A surface that mixes carboxylates, exposed backbone and hydrophobic side chains poses a problem of compensation: a binder has to cover the nonpolar parts while replacing the water it strips from the polar ones. An antibody Fv faced such a site on a cyclic nucleotide-binding domain-containing protein from Actinomycetota. All structures and outcomes described here were computed predictions, with no affinity measurements behind them.

Target sequence: MQKAQLSSVPFFSGLGKKELAAVAQQTDELDLPQGKVIAQEGDFGHEFFVVEEGTAEVTRGGDKVAELGPGDFFGEMALLDEDRRTATVTATSPMKLVVMSRADFRALDASMPRLHASVCAAIEERRAQGAAVG

Starting design: VH: EVQLVQSGAEVKKPGESLKISCKGSGYNLNYDWIGWVRQMPGKGLEWMGIILIVKSDIRYSPSFQGQVTISADKSISTAYLQWSSLKASDTAMYYCARDIALSSDKYFWGQGTLVTVSS VL: DIQMTQSPSSLSASVGDRVTITCRASQSIQRWVNWYQQKPGKAPKLLIYAAKRLQSGVPSRFSGSGSGTDFTLTISSLQPEDFATYYCQQDYSYPYTFGQGTKVEVK

Computed backbone of the complex, before any changes:
């Protein structure tokens, strides 16, 4: 049960097969129709998403600012901190998403604390470089 | 805490017009999809339609298309449900509700607006 | 339009009982079903969305399952505050539609 696009995420890219499988076990996989709102501007977000299939648009104040496709992701800072979403993400095609909540990620700390710490550090490093998309 | 606040109960006669409102208490609704739901006395829930306030993008249930008008005023972050000529069969509780995003910390329904239409 | 059919339309139960309510969609809606609780004179309260995701603040005795066309809401051990009417709703495609409701009454 491999979620193929997890390996495309920069802060997971150094993980071996066993480690990726452990991360994948802490995720859900959702199919959704075009038009579904994934994340809403102004809400506190608790989930991280990876696009497996399909496309989404990112809007801010109603204006399109980006598109997402397979291998793209959104909301990695939700795994670490509570913060308000800065944009709305809406499906522009039928999609398949990999979803990880903050609670699911914290459960990884209990079962695989070294892996959890490594992922946290990688997310923080990416944040410090200005690469995170909120 | 954020919640949706609806205008107060209405008692009307058949043929009168009516416009009821839905607004966020301490929350800007402009970037949300806001739905309207009817509940007739003793009956279940019926979805009427939905609006994205910032764009005035409106989708109606076919059962309500042409029967009501959904609208908004984004300058005051308010959604509306409106009848040009009420009928006795419009007697119901009307709720507004924020559409459910997959990743959301809260879900909101308004407290409801009771509309009574009788002669 | 997608029809949502709930079963049963009512049931009687005692505190501590396991309660199961089912909902069937007239076509596949993937996992896009929501479950609501409504008490007399109150707005519906969201319990479950996306078939199995528990809304914040909802007790863990509530759970949801299913995908495709068949969905279940389960209350593992009924509490006094759980006597209410429960609705499923699909939000897969417009127009969104509700089931007819299931009234859970004191035995």
């Amino acid at each position: 049960m491999q979620k193929a696009q997890l390996s495309s995420v920069p802060f997971f890219s150094g993980l071996g097969k066993k480690e990726l499988a452990a991360v994948a076990q802490q995720t859900d996989e959702l199919d959704l129709p075009q038009g579904k709102v994934i994340a809403q501007e102004g809400d506190f977000g608790h989930e991280f998403f990876v696009v497996e299939e399909g496309t989404a648009e990112v809007t801010r104040g109603g204006d399109k600012v980006a598109e997402l496709g397979p291998g793209d992701f959104f909301g990695e800072m939700a795994l670490l901190d509570e913060d308000r979403r800065t944009a709305t993400v809406t499906a522009t095609s039928p999609m398949k998403l990999v979803v990880m909540s903050r609670a699911d990620f914290r459960a990884l700390d209990a079962s695989m604390p070294r892996l959890h710490a490594s992922v946290c550090a990688a997310i923080e490093e990416r944040r410090a470089q200005g690469a995170a998309v909120g | 805490e954020v919640q949706l606040v609806q205008s107060g109960a209405e008692v009307k006669k058949p043929g009168e017009s009516l416009k009821i409102s839905c607004k966020g208490s301490g929350y800007n609704l402009n970037y949300d999809w806001i739905g309207w739901v009817r509940q007739m006395p003793g009956k279940g829930l019926e979805w009427m339609g939905i609006i994205l306030i910032v764009k005035s993008d409106i989708r109606y249930s076919p059962s309500f298309q042409g029967q009501v008008t959904i609208s908004a005023d984004k300058s005051i972050s308010t959604a509306y449900l409106q009848w040009s000529s009420l009928k006795a069969s419009d007697t119901a509780m009307y709720y507004c509700a924020r559409d459910i995003a997959l990743s959301s910390d809260k879900y909101f329904w308004g407290q409801g607006t009771l509309v009574t239409v009788s002669s | 339009d997608i029809q949502m059919t709930q079963s049963p339309s009512s049931l009687s139960a005692s505190v501590g009982d396991r309660v199961t309510i089912t909902c069937r969609a007239s076509q596949s809606i993937q996992r896009w079903v929501n479950w609501y609780q409504q008490k007399p004179g109150k707005a519906p309260k969201l319990l479950i969305y996306a078939a199995k995701r528990l809304q914040s603040g909802v007790p863990s005795r509530f759970s949801g399952s299913g995908s495709g066309t068949d969905f279940t809401l389960t209350i593992s051990s009924l509490q006094p505050e759980d006597f209410a009417t429960y609705y499923c709703q699909q939000d897969y495609s417009y127009p969104y539609t509700f089931g007819q409701g299931t009234k859970v009454e004191v035995k």

Numbering ran sequentially along each chain. Antibody residues are marked heavy or light, and all other numbered residues belong to the target.

In the starting model, heavy Leu102 and heavy Ser103 of CDR-H3 paired their backbone with that of Val37 and Ile38, and the leucine rested against Leu30, Ile38 and Phe49. Light Trp32 covered Leu32, Pro33 and Lys36. Salt bridges joined heavy Arg98 to Asp43, light Arg53 to Glu47 and light Asp91 to Lys36. Each step was made on, and judged against, the best design so far, called the template.

Proline in place of heavy Ala101, with arginine in place of light Gln30, was predicted to be very harmful. The alanine had leaned on Val37 and the glutamine on Asp31. The variant could not be placed reliably on the target, so neither swap could be singled out.

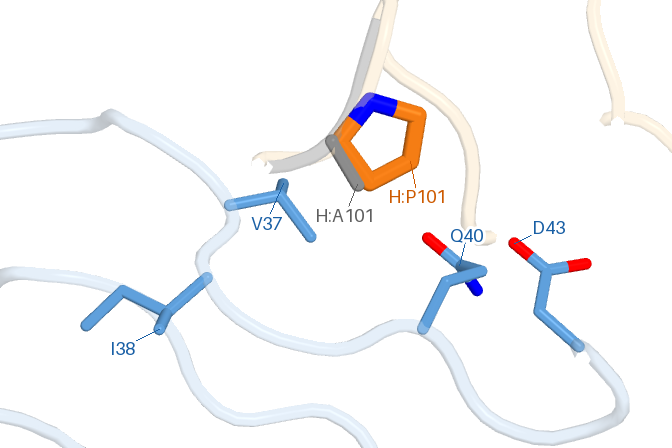
Proline (orange) in place of heavy Ala101 (gray), with target Val37, Ile38, Gln40 and Asp43 (blue). Each close-up shows one of several predicted models, with close polar atoms joined by dashes; some don't hold up in repeat predictions, and the text doesn't count them.

The second step put phenylalanine in place of heavy Ala101 and histidine in place of heavy Asp105, and was predicted to be severely harmful. The aspartate had lain against Phe44, near the like charge of Asp43. No dependable pose emerged. A ring may have crowded the alanine's spot beside Val37, but the histidine could also have been responsible.

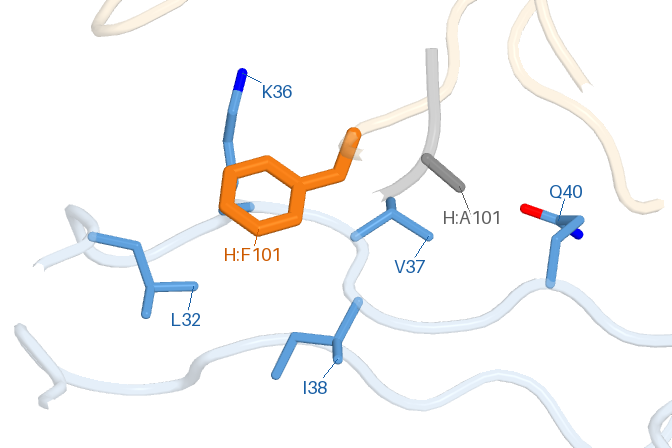
Phenylalanine in place of heavy Ala101, overlaid on the template's pose near target Lys36, Val37, Ile38 and Gln40.

Histidine in place of heavy Asp32, in CDR-H1, was predicted to be helpful and entered the template. The aspartate had hydrogen-bonded to Gln40, whereas the histidine packed against it; heavy Ser103 meanwhile lost its packing on Glu47. The benefit plausibly came from the ring's broader contact, or from removing a negative charge near an acidic loop.

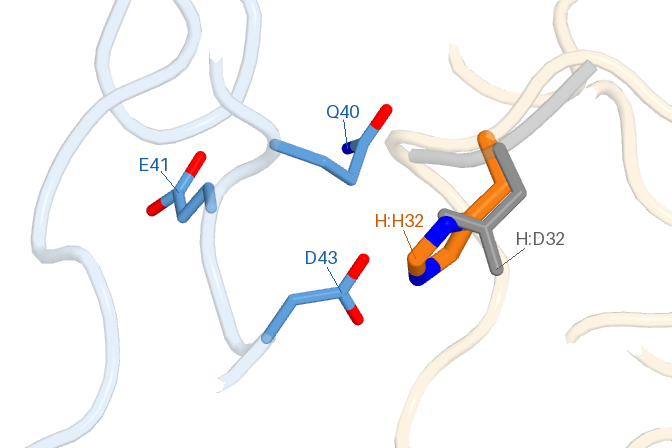
Histidine in place of heavy Asp32, with target Gln40, Glu41 and Asp43.

For methionine in place of heavy Ala101, the prediction was strongly harmful. The longer chain reached beyond Val37 to Ala39, Gln40 and Asp43, and light Arg53 gained a salt bridge to Asp28. However, heavy Leu102 lost its backbone hydrogen bond to Val37, heavy Ser103 its bond to Glu47, and heavy Ser104 its bond to Asp43. The added bulk apparently displaced the loop, costing more than the new contacts repaid.

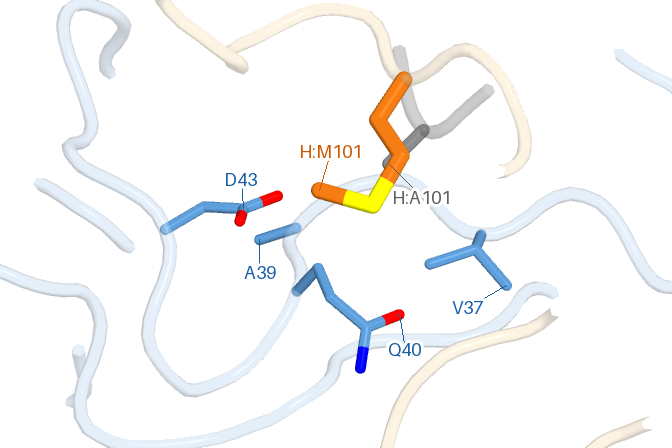
Methionine in place of heavy Ala101, with target Val37, Ala39, Gln40 and Asp43.

Next came arginine in place of heavy Ser103 and histidine in place of light Tyr92, a pair predicted to be very harmful. The serine had hydrogen-bonded to Glu47 and Arg85, and the tyrosine had rested on Pro33. A long cation might have fitted poorly beside Arg85, but with two swaps and no trustworthy pose, that remained conjecture.

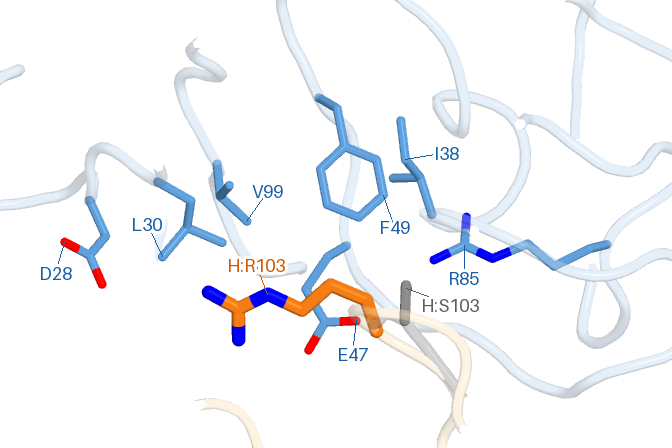
Arginine in place of heavy Ser103, with target residues including Ile38, Glu47, Phe49 and Arg85.

Serine in place of light Tyr92 was predicted to be highly harmful. With the ring that had covered Pro33 gone, the model found no convincing placement. Aromatic faces stack well on proline, and this lone swap suggested that the CDR-L3 contact was an important anchor.

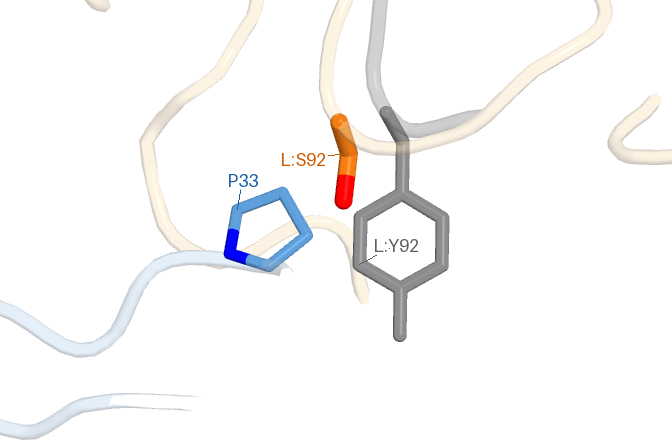
Serine in place of light Tyr92, with target Pro33.

Asparagine in place of light Arg31, in CDR-L1, was predicted to be harmless, though no improvement, and the template stood. The arginine had formed a salt bridge with Asp28, bonded to the Glu29 backbone and packed against Leu30; asparagine merely grazed Leu30. Those interactions seemed to be worth little on balance, as is common where water competes for charged groups.

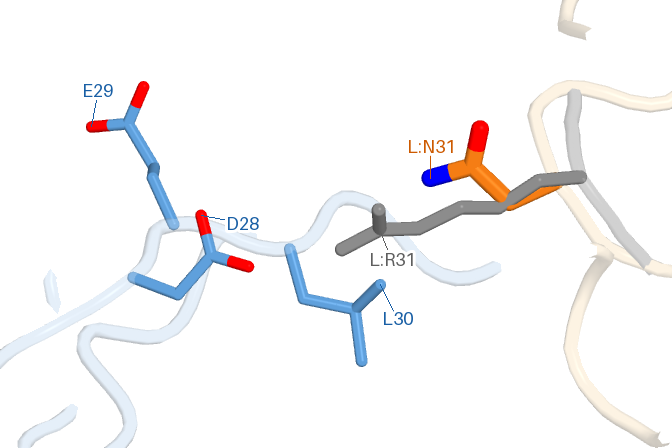
Asparagine in place of light Arg31, with target Asp28, Glu29 and Leu30.

The eighth step combined aspartate in place of heavy Ser103 with glutamine in place of light Arg31. It was predicted to be helpful, and both swaps were carried forward. The aspartate kept the backbone pairing with Ile38 and the contact with Phe49, and settled against Gly45, His46 and Glu47. It accepted hydrogen bonds from the backbone of His46 and Glu47, and made a salt bridge with Arg85 where serine had made a hydrogen bond. Backbone amides and a neighboring cation suit a carboxylate, and probably offset the nearby negative charge of Glu47.

The glutamine gave up Asp28 and Glu29, stayed on Leu30 and bonded to the Asp31 backbone, while heavy Lys106 came to rest on Asp43. The contacts pointed toward the aspartate, but neither swap was tested alone.

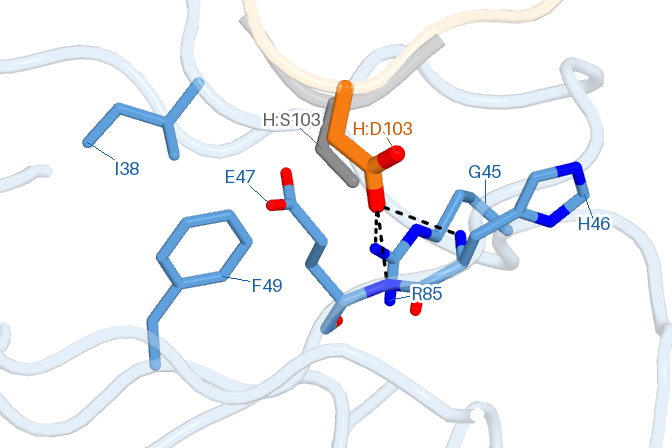
Aspartate in place of heavy Ser103, with target Ile38, Gly45, His46, Glu47, Phe49 and Arg85.

Glycine in place of light Arg53, in CDR-L2, was predicted to be severely harmful. It removed the salt bridge to Glu47 and left no reliable pose. The arginine may have been needed to balance that glutamate, especially with heavy Asp103 close by, although glycine could also have loosened the loop.

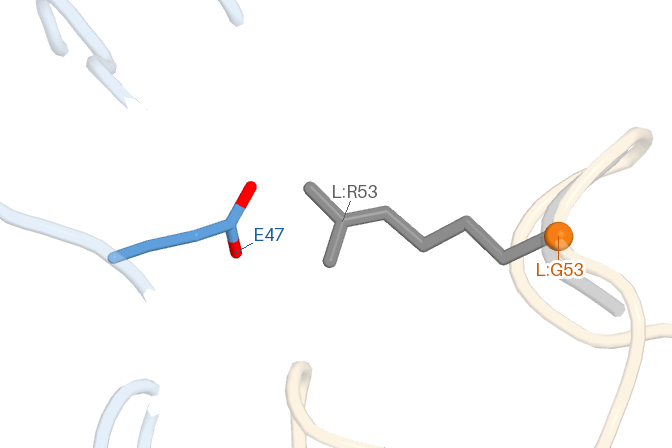
Glycine in place of light Arg53, overlaid on the template's pose beside target Glu47.

With glutamine in place of heavy His32, the predicted effect was harmless but no better, so histidine stayed. In this template the histidine both touched Gln40 and hydrogen-bonded to it. Glutamine kept only the packing, and heavy Lys106 left Asp43. A neutral polar side chain against Gln40 therefore seemed sufficient.

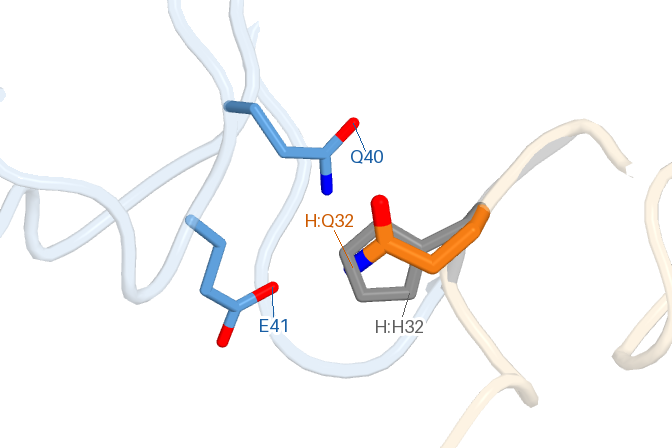
Glutamine in place of heavy His32, with target Gln40 and Glu41.

Tyrosine in place of heavy Lys55 and tryptophan in place of light Tyr92 were together predicted to be very harmful. The lysine, in CDR-H2, had only brushed Gly62, while the original tyrosine had lain on Pro33. The variant's placement was uncertain. A larger ring may not have suited Pro33, but the heavy swap could not be excluded.

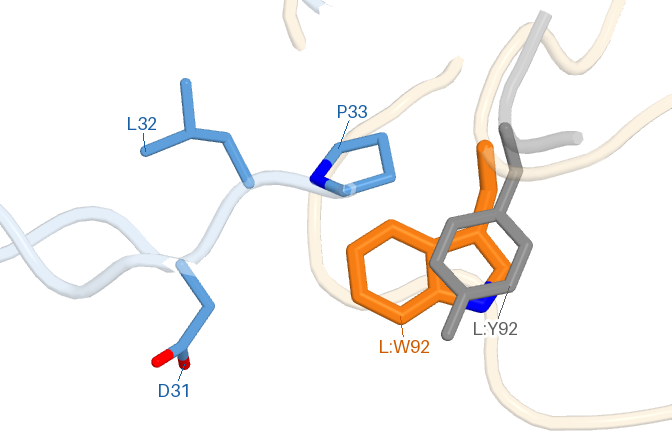
Tryptophan in place of light Tyr92, with target Asp31, Leu32 and Pro33.

The twelfth step brought phenylalanine in place of heavy Tyr31, glutamate in place of heavy Asp105 and arginine in place of light Tyr92, and was predicted to be strongly harmful. Phenylalanine preserved the backbone hydrogen bond to Gln40 and the contact with Gly61, trading Gly62 for Glu41. Glutamate lost the aspartate's packing and hydrogen bond at Phe44 yet remained near the charge of Asp43. Arginine still touched Pro33, though without an aromatic face. Light Gln30 also parted from Asp31, and heavy Lys106 from Asp43. The glutamate and arginine looked the likelier causes.

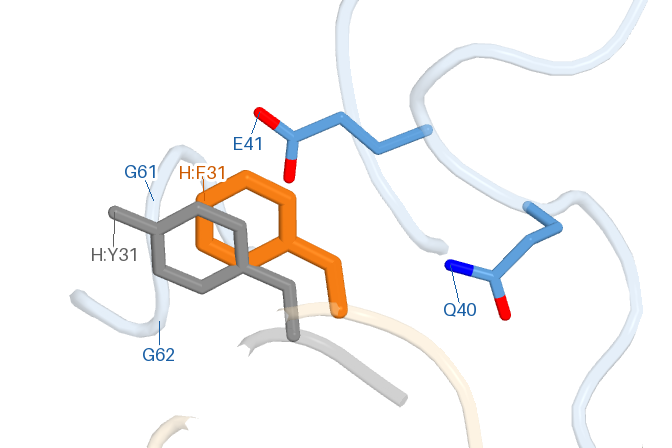
Phenylalanine in place of heavy Tyr31, with target Gln40, Glu41, Gly61 and Gly62.

Threonine in place of heavy Asp103, alongside valine in place of heavy Ser104, was predicted to be highly harmful. The aspartate's network, including the Ile38 backbone pairing and the Arg85 salt bridge, dwindled to glancing contacts. Valine could not replace the serine's hydrogen bond to Asp43 and found no lasting partner, and light Arg53 lost Glu47. Adjacent β-branched residues may have distorted the loop tip.

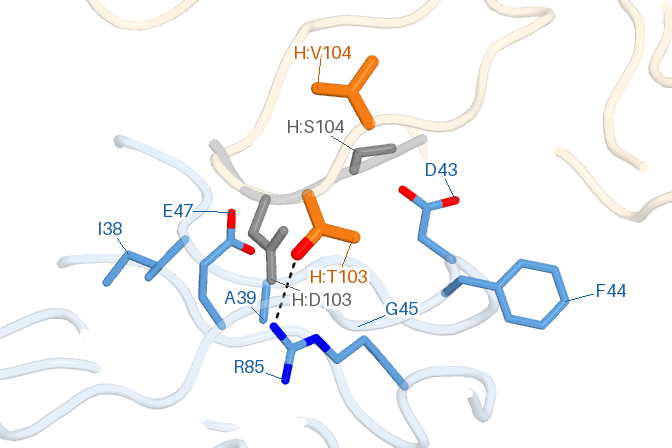
Threonine in place of heavy Asp103 and valine in place of heavy Ser104, with target residues including Ile38, Asp43, Glu47 and Arg85.

Glutamate in place of heavy Asp99, proline in place of heavy Ala101 and asparagine in place of heavy Ser104 were jointly predicted to be helpful, and all entered the template. The glutamate skimmed Gly35 and Val37, where aspartate had made no steady contact. Proline kept Val37 and added Gln40, while asparagine surrendered the bond to Asp43 and scarcely reached His46. Heavy Asp103 gained a hydrogen bond to His46, and heavy Asp105 gained packing on Asp43 and His46, although heavy Lys106 left Asp43.

Proline may have steadied a favorable loop shape, but the credit could not be divided. Its presence here suggested that the first step had suffered from the arginine in place of light Gln30, or from the different surrounding sequence.

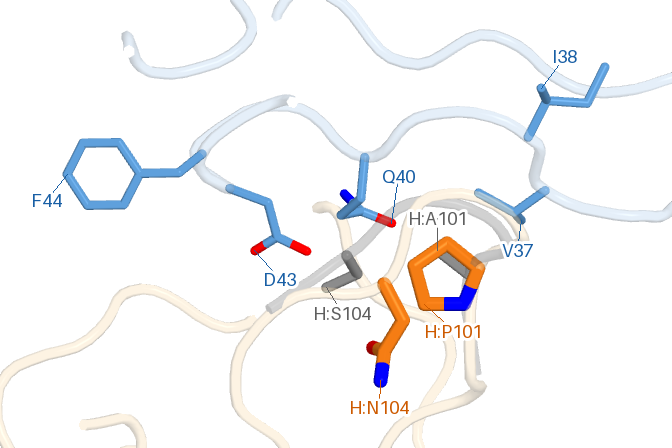
Proline in place of heavy Ala101 and asparagine in place of heavy Ser104, with target Val37, Ile38, Gln40, Asp43 and Phe44.

Leucine in place of heavy Lys55, with glutamate in place of heavy Asp105, was predicted to be very harmful. Leucine lost the lysine's faint contacts with Gly62 and Asp63. Glutamate hydrogen-bonded to His46 but no longer held Phe44 or packed on Asp43. Both variants carrying this glutamate had lost Phe44, which hinted that the extra methylene mattered, though it was never tested alone.

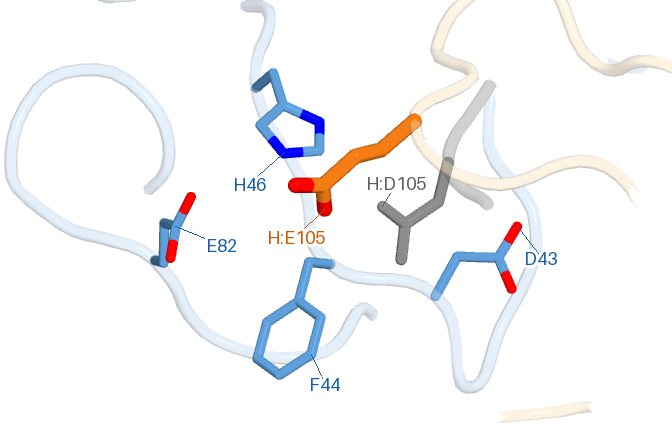
Glutamate in place of heavy Asp105, with target Asp43, Phe44, His46 and Glu82.

The best design was the template from the fourteenth step, predicted to be far better than the start and modelled with a confident interface. Its new residues were heavy His32, heavy Glu99, heavy Pro101, heavy Asp103, heavy Asn104 and light Gln31.

Final design: VH: EVQLVQSGAEVKKPGESLKISCKGSGYNLNYHWIGWVRQMPGKGLEWMGIILIVKSDIRYSPSFQGQVTISADKSISTAYLQWSSLKASDTAMYYCAREIPLDNDKYFWGQGTLVTVSS VL: DIQMTQSPSSLSASVGDRVTITCRASQSIQQWVNWYQQKPGKAPKLLIYAAKRLQSGVPSRFSGSGSGTDFTLTISSLQPEDFATYYCQQDYSYPYTFGQGTKVEVK

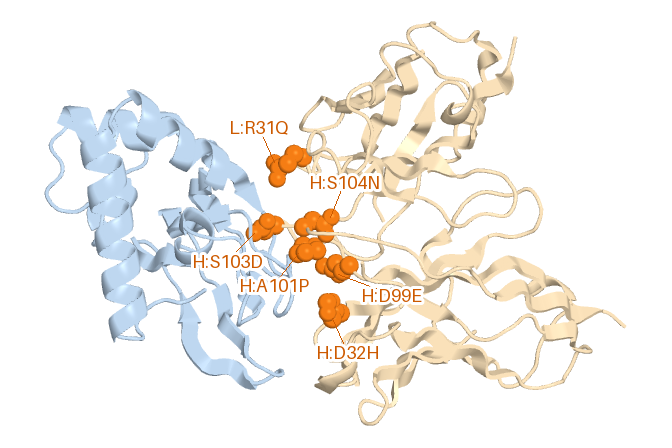
The final complex, with the target pale blue, the binder pale orange and side chains that differ from the start as orange spheres.

Overall, the predictions favored a CDR-H3 whose backbone paired with Val37 and Ile38, with heavy Leu102 on the hydrophobic patch of Leu30, Ile38 and Phe49. The best loop had a compact residue at heavy 101, an aspartate at heavy 103 facing Arg85 and backbone amides, and a short aspartate at heavy 105 against Phe44. Neutral histidine or glutamine suited heavy 32. On the light chain, the predictions favored tyrosine at position 92 over Pro33 and arginine at position 53 opposite Glu47, whereas position 31 tolerated a neutral amide. Heavy Arg98, heavy Leu102, light Trp32 and light Asp91 kept their contacts in the final model but were never varied.

The clearest things to avoid were bulk at heavy 101 and loss of the light Tyr92 ring or the light Arg53 side chain. Less certainly, the predictions also went against a longer acid at heavy 105 and paired β-branched residues at heavy 103 and 104.